The target was a pyruvate kinase from Neisseriaceae, possibly a single domain of the enzyme. The site, approached here by a nanobody, consisted of a strand and its neighboring residues, the end of a helix and nearby loops.

Target sequence: MNYWHMQIHPSGQAAEFAPHLAGILQRGIIGLGEWPQGAAAIRAFRETMQAGDIVAVKRGGQLVALVEVAGDAYTVSPDDDPDPHSRWMAHRRPVRVLDWADGSARIPHNRGTLVRCANADIDTSRIIRDWHHRVQAA

Starting nanobody sequence: QVQLVESGGGLVRPGGSLRLSCAASGSTSGIIFMGWYRQAPGKQRELVARITLEGVKVYADSVKGRFTISRDNAKNAVYLQMNSLKPEDTAVYYCNADVAGRRSYQYWGQGTQVTVSS

Predicted structure:
Amino acid sequence: MNYWHMQIHPSGQAAEFAPHLAGILQRGIIGLGEWPQGAAAIRAFRETMQAGDIVAVKRGGQLVALVEVAGDAYTVSPDDDPDPHSRWMAHRRPVRVLDWADGSARIPHNRGTLVRCANADIDTSRIIRDWHHRVQAA
Amino acid sequence: QVQLVESGGGLVRPGGSLRLSCAASGSTSGIIFMGWYRQAPGKQRELVARITLEGVKVYADSVKGRFTISRDNAKNAVYLQMNSLKPEDTAVYYCNADVAGRRSYQYWGQGTQVTVSS
């Protein structure tokens, strides 16, 4: 089982997308689009991430939700998605929402779209792991 | 609240087929996943198959190629077609639904027995 953190928005559209993120997560979905420098992140999302992995969804330094990966990665054509706010997400995984952040929760800002929390001693990794343990104890 | 009702279990010979059905009722608008788990005596409950709102199917390795999950979103029903059944498929099969909310919640049916025996 791995821990990750992830930003979910179309390239250059973080503010415009922000109001729609919660609704997409409530549909049981996380995902990525395509962008010029994205090959490594897309590969990690599709091939390294596994069902049972825990993902903290964030906007910059603000936590949004903690989710559990519920299946394999899949692809979606824009033509098959009736929601204009999610059509950009070509690569997806099913998830369960485990908890929502309280609106004030912060973590150190990381510029990466998708980051694996390999080192448990880093502050961001510790915050996410502690959040998951609190949810499990509840 | 969501209620799940399974049907289609029974006794079948090795190599035979069964089709399980599960219908959801109640507050069904938030269902995001439906699926099947099974539990044999003395074993932990295991995922058999799951299907999402977008039609993504997940199978246990032990059933790939033999079992097919399908979903009718309009009826809030899920089906499991089980072909080429083996004695090791003998278990109680539980329908499961994941429902969106403050946290995702899981609902379970009462289970239906599948027995594969000569």

All structures were predicted, and all effects came from comparing modelled interfaces rather than from measurement. Residues are numbered sequentially along each chain, not by an antibody convention.

In the starting design, all three of the nanobody's binding loops reached the target. In CDR1, Phe33 lay against target Ala70, Pro94 and Val95. In CDR2, Glu54 formed salt bridges with target Arg27 and Arg92, while CDR3 ran along the target strand from Arg96 to Trp100. A script chose the changes, applying each set to the best design so far.

## Design 1: positions 50 and 58

Changing arginine 50 to leucine and valine 58 to leucine, both in CDR2, was predicted to improve binding greatly. Arg50 had hydrogen-bonded to the backbone of target Ala70, but had also held a positive charge near target Arg96. Leu50 instead rested on target Pro94. Val58 had only grazed the target, whereas the longer Leu58 reached its Tyr74 and Pro94. Among other shifts, framework Tyr37 gained a hydrogen bond to target Arg96, and binder Glu54 lost its salt bridge to target Arg27.

Less repulsion and better hydrophobic packing probably contributed, although neither change was tested alone. Both were carried forward.

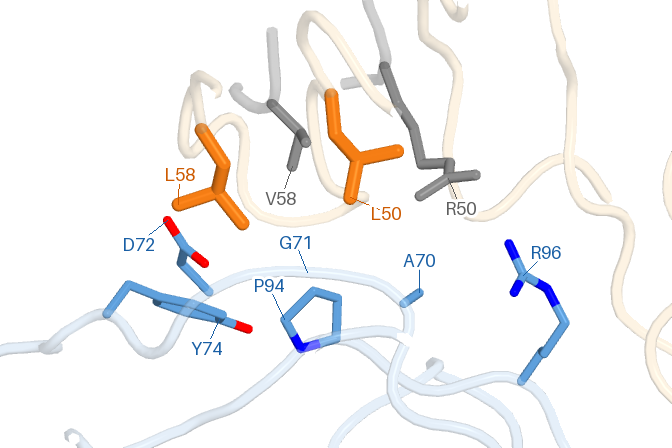
Arginine 50 to leucine and valine 58 to leucine, with old side chains in gray, new ones in orange, and target residues including Tyr74, Pro94 and Arg96 in blue. The close-ups each come from a single predicted structure, whose polar contacts are dashed; only those that persist from model to model count as bonds in the text.

## Design 2: positions 53 and 104

Leucine 53 to isoleucine in CDR2, with serine 104 to leucine in CDR3, was predicted to be strongly deleterious. Ile53 still touched target Arg27 and added target Ile29. Leu104 kept the backbone-to-backbone hydrogen bond with target Val97 but lacked the hydroxyl for serine's side-chain bond to that residue. Binder Arg103 also let go of target Leu98, suggesting that CDR3 fitted the strand less well.

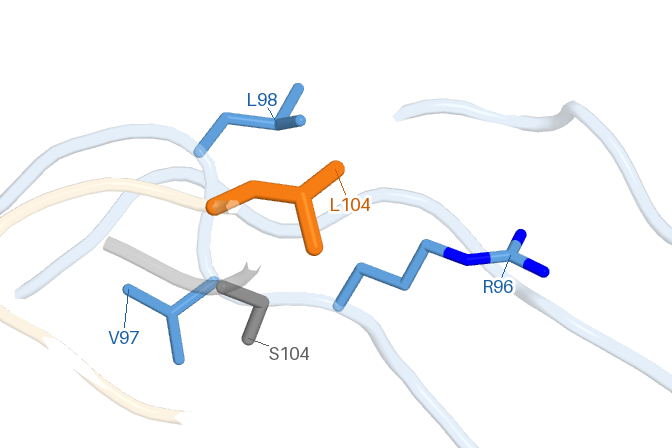
Serine 104 to leucine, beside target Arg96, Val97 and Leu98.

## Design 3: positions 58 and 106

Next came leucine 58 to isoleucine in CDR2 and glutamine 106 to glutamate in CDR3, a pair predicted to impair binding severely. Leu58 had covered target Tyr74 and Pro94, and Gln106 had leaned on target Arg96. An acid beside an arginine might have looked attractive, but the variant could not be placed reliably on the target, so the cause remained unclear.

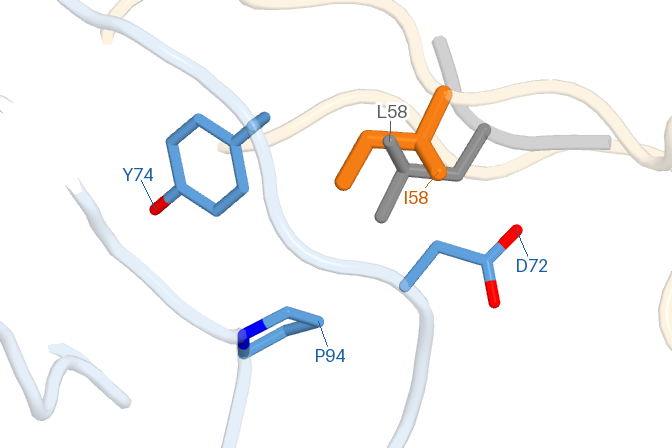
Leucine 58 to isoleucine, with target Asp72, Tyr74 and Pro94.

## Design 4: positions 102 and 104

Within CDR3, arginine 102 to phenylalanine and serine 104 to leucine were together predicted to be highly deleterious. No dependable arrangement of the complex emerged. Arg102 had formed a salt bridge with target Asp99, and the Ser104 side chain had bonded to the backbone of target Val97. Hydrophobic side chains could supply neither interaction, a plausible reason for the decline.

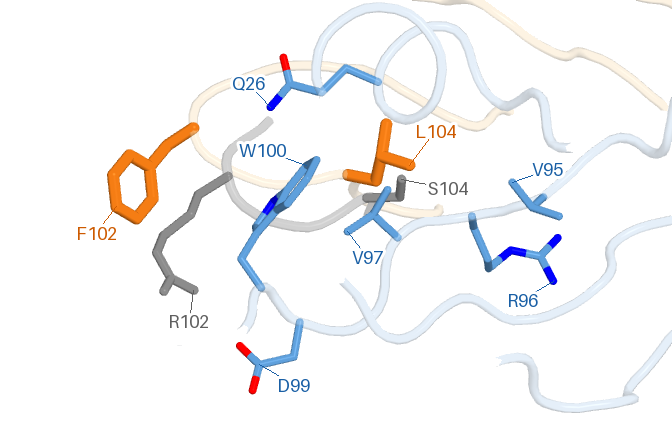
Arginine 102 to phenylalanine and serine 104 to leucine, laid onto the earlier pose near target Val97, Asp99 and Trp100.

## Design 5: positions 50 and 52

Changing leucine 50 to serine and threonine 52 to valine in CDR2 was predicted to impair binding sharply. Thr52 had made no consistent contact in the best design so far, while Leu50 had met target Pro94. A small, polar serine may have left that proline poorly covered, though the modelled complex was too uncertain to show this.

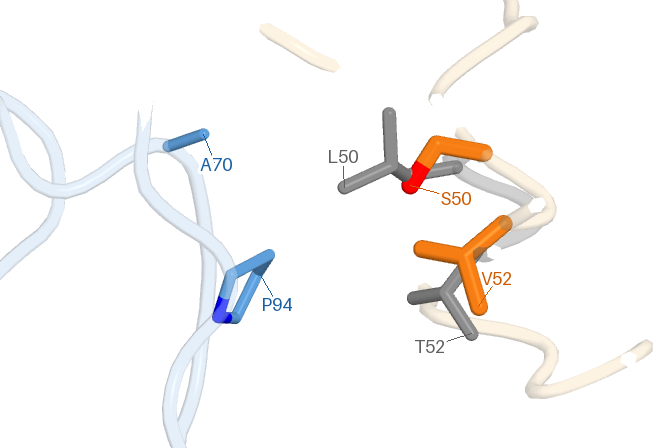
Leucine 50 to serine and threonine 52 to valine, superimposed on the earlier pose with target Ala70 and Pro94.

## Design 6: positions 58 and 104

For leucine 58 to arginine in CDR2 and serine 104 to lysine in CDR3, the predicted effect was strongly deleterious. The nanobody had no well-defined placement. Judging from the earlier contacts, arginine would have brought a charge to the hydrophobic patch at target Tyr74 and Pro94, and lysine a like charge close to target Arg96. Either could have been costly.

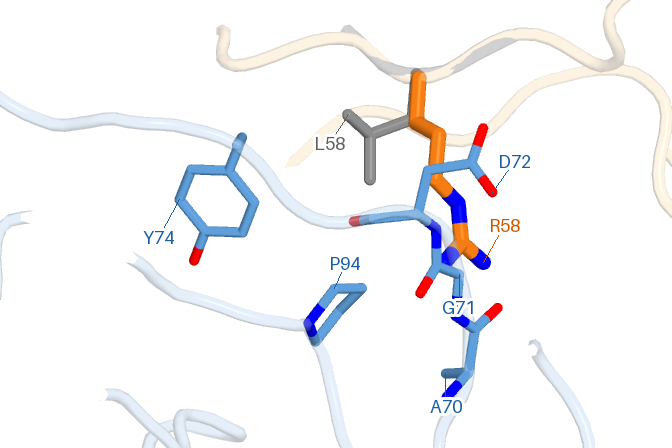
Leucine 58 to arginine, overlaid on the earlier pose beside target Asp72, Tyr74 and Pro94.

## Design 7: positions 104 and 106

Serine 104 to phenylalanine and glutamine 106 to aspartate, both in CDR3, were predicted to impair binding greatly. Both original residues had lain against target Arg96, and the new contacts could not be established. The ring may have been too bulky so near the target backbone, and aspartate may have been too short to replace glutamine.

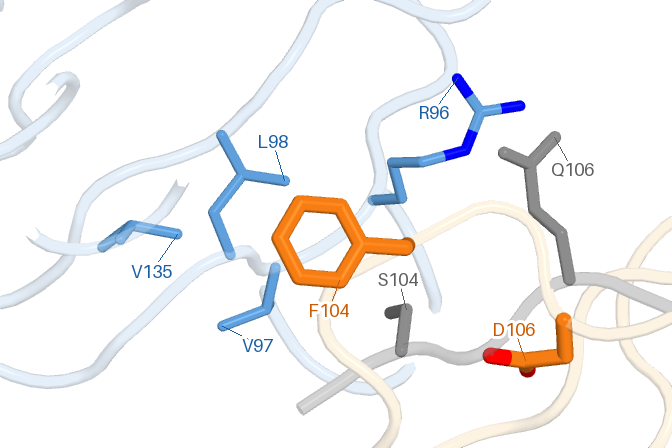
Serine 104 to phenylalanine and glutamine 106 to aspartate, laid onto the earlier pose near target Arg96, Val97 and Leu98.

## Design 8: positions 52 and 106

Combining threonine 52 to leucine in CDR2 with glutamine 106 to tyrosine in CDR3 was predicted to be highly deleterious. Leu52 gained contact with target Tyr74 and Pro94, Tyr106 stayed against target Arg96, and binder Phe33 and Asn96 also engaged that arginine. However, binder Ile32 and Leu53 lost target Arg27, and Phe33 lost target Gly28. The larger side chains may have shifted the nanobody away from the helix end, gaining contacts in one place at the expense of another.

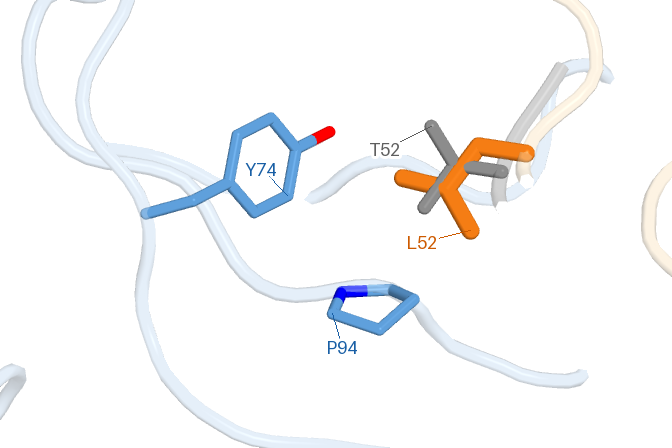
Threonine 52 to leucine, with target Tyr74 and Pro94.

## Design 9: positions 98 and 100

Aspartate 98 to glutamate and alanine 100 to glycine, in CDR3, were predicted to impair binding. Glu98 preserved the salt bridge with target Arg96, and position 100 still only brushed target Gln26. The losses lay elsewhere: binder Phe33 parted from target Gly28 and Val95, and binder Glu54 from target Ile29. A longer acid or a more flexible loop could have altered how the nanobody sat.

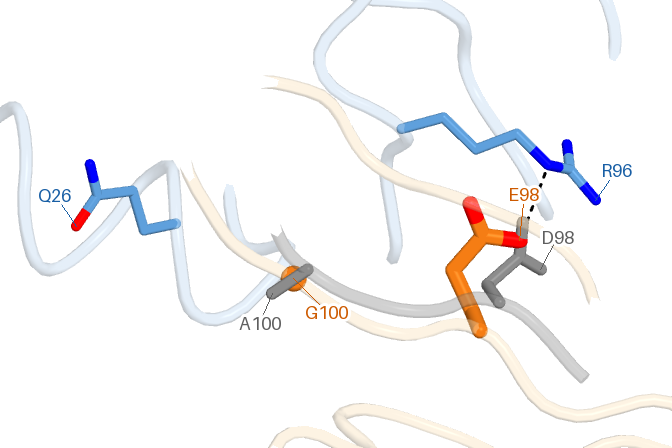
Aspartate 98 to glutamate and alanine 100 to glycine, with target Gln26 and Arg96.

## Design 10: position 33

On its own, phenylalanine 33 to tyrosine in CDR1 was predicted to be strongly deleterious. Phe33 had nestled among target Gly28, Ala70, Pro94 and Val95. Tyr33 gained a hydrogen bond to the Val95 backbone but packed only against Pro94. The added hydroxyl probably did not fit this snug, largely nonpolar spot without displacing the ring.

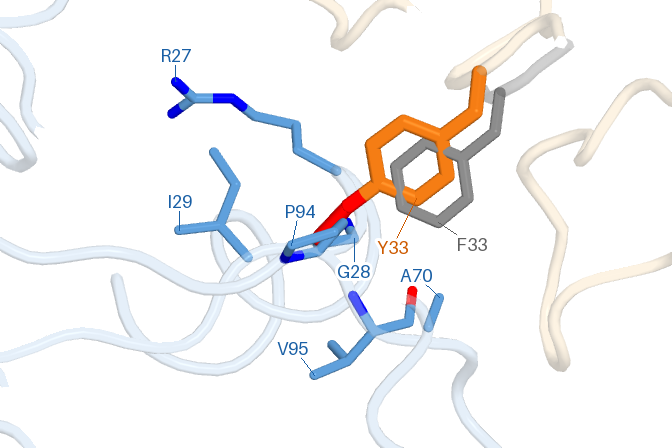
Phenylalanine 33 to tyrosine, among target Gly28, Ala70, Pro94 and Val95.

## Design 11: position 98

Changing aspartate 98 to proline in CDR3 was predicted to impair binding severely. Asp98 had packed against target Arg96 and formed a salt bridge with it, whereas the variant yielded no trustworthy complex. Proline both removed the charge and constrained the backbone, and either effect might have been responsible.

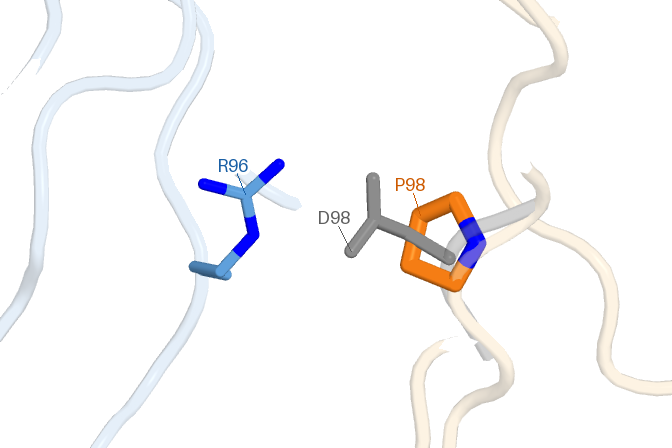
Aspartate 98 to proline, superimposed on the earlier pose beside target Arg96.

## Design 12: positions 54 and 104

With glutamate 54 to aspartate in CDR2 and serine 104 to phenylalanine in CDR3, binding was predicted to be greatly impaired. The nanobody's position was left unresolved. Glu54 had hydrogen-bonded to target Tyr74 and paired with target Arg92, partners that a shorter acid might have missed. Phenylalanine could equally have disrupted the bonds between position 104 and target Val97.

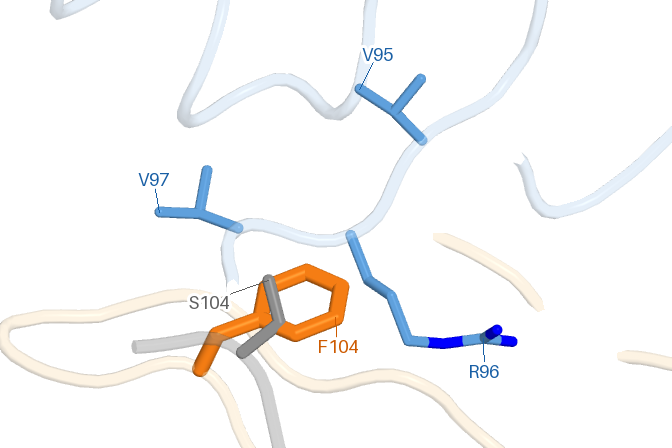
Serine 104 to phenylalanine, overlaid on the earlier pose with target Val95, Arg96 and Val97.

## Design 13: position 101

Glycine 101 to glutamate, in CDR3, was predicted to be beneficial. Glu101 kept the hydrogen bond that the glycine backbone had made to target Gln26 and added no contact, while binder Leu53 lost touch with target Arg27. The contacts therefore did not explain the gain. Glutamate may have stiffened the loop or offset the charge of binder Arg102 and Arg103. The change was carried forward alongside Leu50 and Leu58.

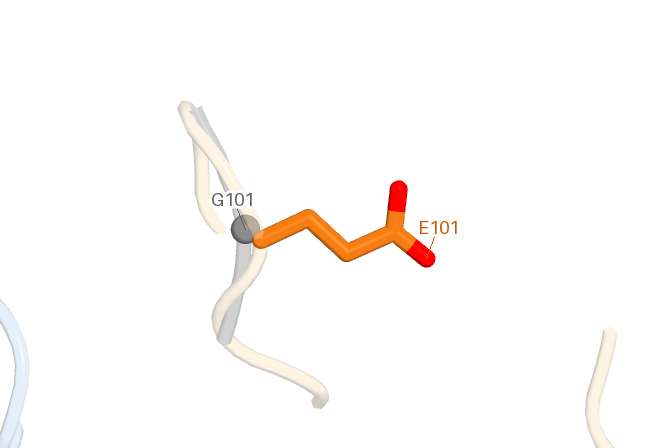
Glycine 101 to glutamate, with no target residue near enough to be drawn.

## Design 14: positions 96 and 102

The CDR3 changes asparagine 96 to tyrosine and arginine 102 to threonine were predicted to be highly deleterious relative to the new best design so far. Binder Asn96 had scarcely reached target Arg96, and tyrosine formed a hydrogen bond to it. Thr102 kept the backbone bond to target Trp100 but no longer packed against it, and binder Arg103 lost its packing with target Asp99. Those losses may have outweighed the new bond.

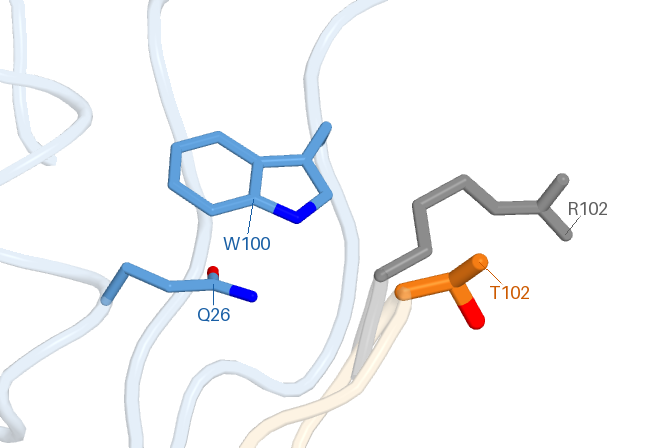
Arginine 102 to threonine, with target Gln26 and Trp100.

## Design 15: positions 104 and 106

Changing serine 104 to glycine and glutamine 106 to asparagine in CDR3 was predicted to impair binding sharply. No reliable contacts could be read from the variant. Glycine removed the hydroxyl that had bonded to target Val97, and both changes trimmed side chains that had rested on target Arg96, perhaps loosening the loop's hold on the strand.

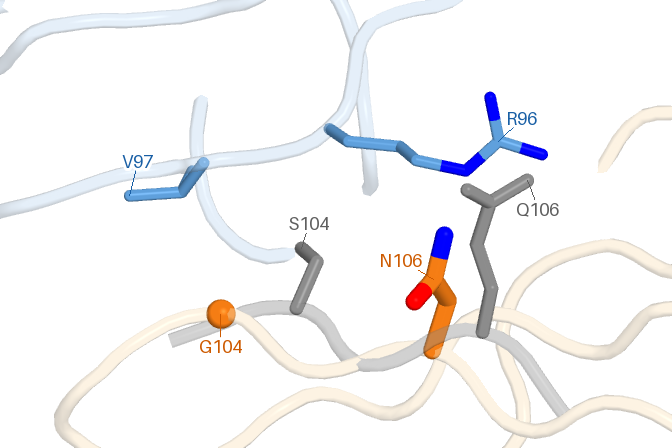
Serine 104 to glycine and glutamine 106 to asparagine, beside target Arg96 and Val97.

## Design 16: position 104

Serine 104 to aspartate, made alone in CDR3, was predicted to be strongly deleterious. Asp104 retained serine's packing and hydrogen bonds at target Arg96 and Val97. Elsewhere, binder Glu101 lost its backbone bond to target Gln26, and binder Leu53 regained target Arg27. These modest shifts hardly explained so large an effect. A larger, charged group may have been costly to bury against the target backbone.

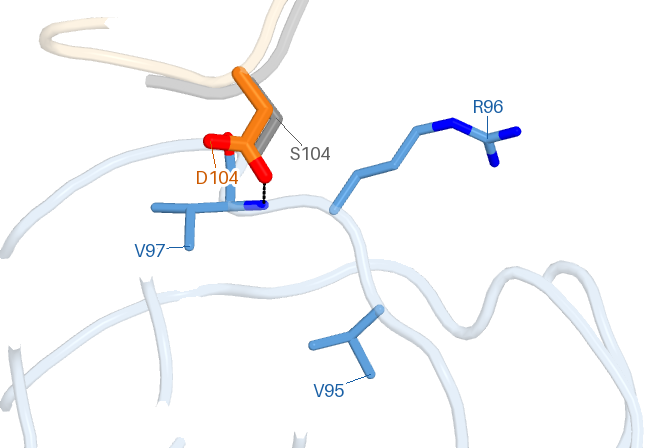
Serine 104 to aspartate, with target Val95, Arg96 and Val97.

## The final design and its lessons

Design 13 was the best overall and was predicted to improve binding greatly over the start. It carried arginine 50 to leucine, valine 58 to leucine and glycine 101 to glutamate.

Final nanobody sequence: QVQLVESGGGLVRPGGSLRLSCAASGSTSGIIFMGWYRQAPGKQRELVALITLEGVKLYADSVKGRFTISRDNAKNAVYLQMNSLKPEDTAVYYCNADVAERRSYQYWGQGTQVTVSS

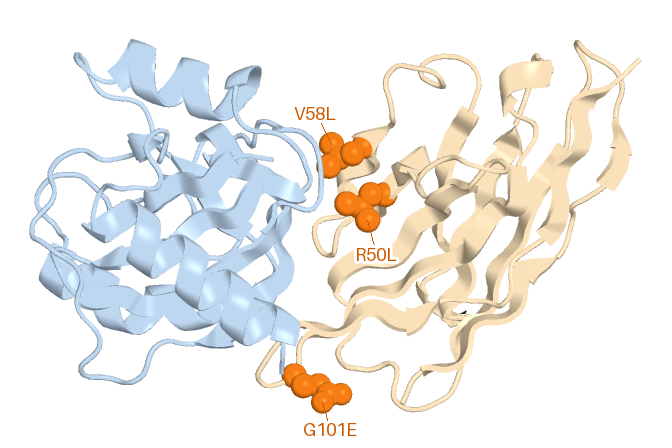
The whole final complex, with the target in pale blue, the binder in pale orange and the side chains that differ from the start as orange spheres.

The predictions favored hydrophobic cover for the patch around target Tyr74 and Pro94, supplied by binder Phe33, Leu50 and Leu58. They also favored designs with acids facing the target's arginines: binder Asp98 at Arg96 and binder Glu54 at Arg92. Along the target strand, the preferred CDR3 had a small, neutral Ser104 bonded to target Val97, with the long Arg102 and Arg103 against target Trp100 and Asp99, respectively. Glutamate was preferred to glycine at binder position 101, for uncertain reasons. Only positions 33, 98, 101 and 104 were changed in isolation, so the other preferences were less firmly established.

The predictions argued against a hydroxyl on binder Phe33, proline at binder position 98 and, more tentatively, positive charge near target Arg96. Every design that replaced binder Ser104 fared far worse, whether the newcomer was larger, smaller or charged. Even a new hydrogen bond brought no predicted benefit in the designs that gave up Phe33's or Arg102's existing packing.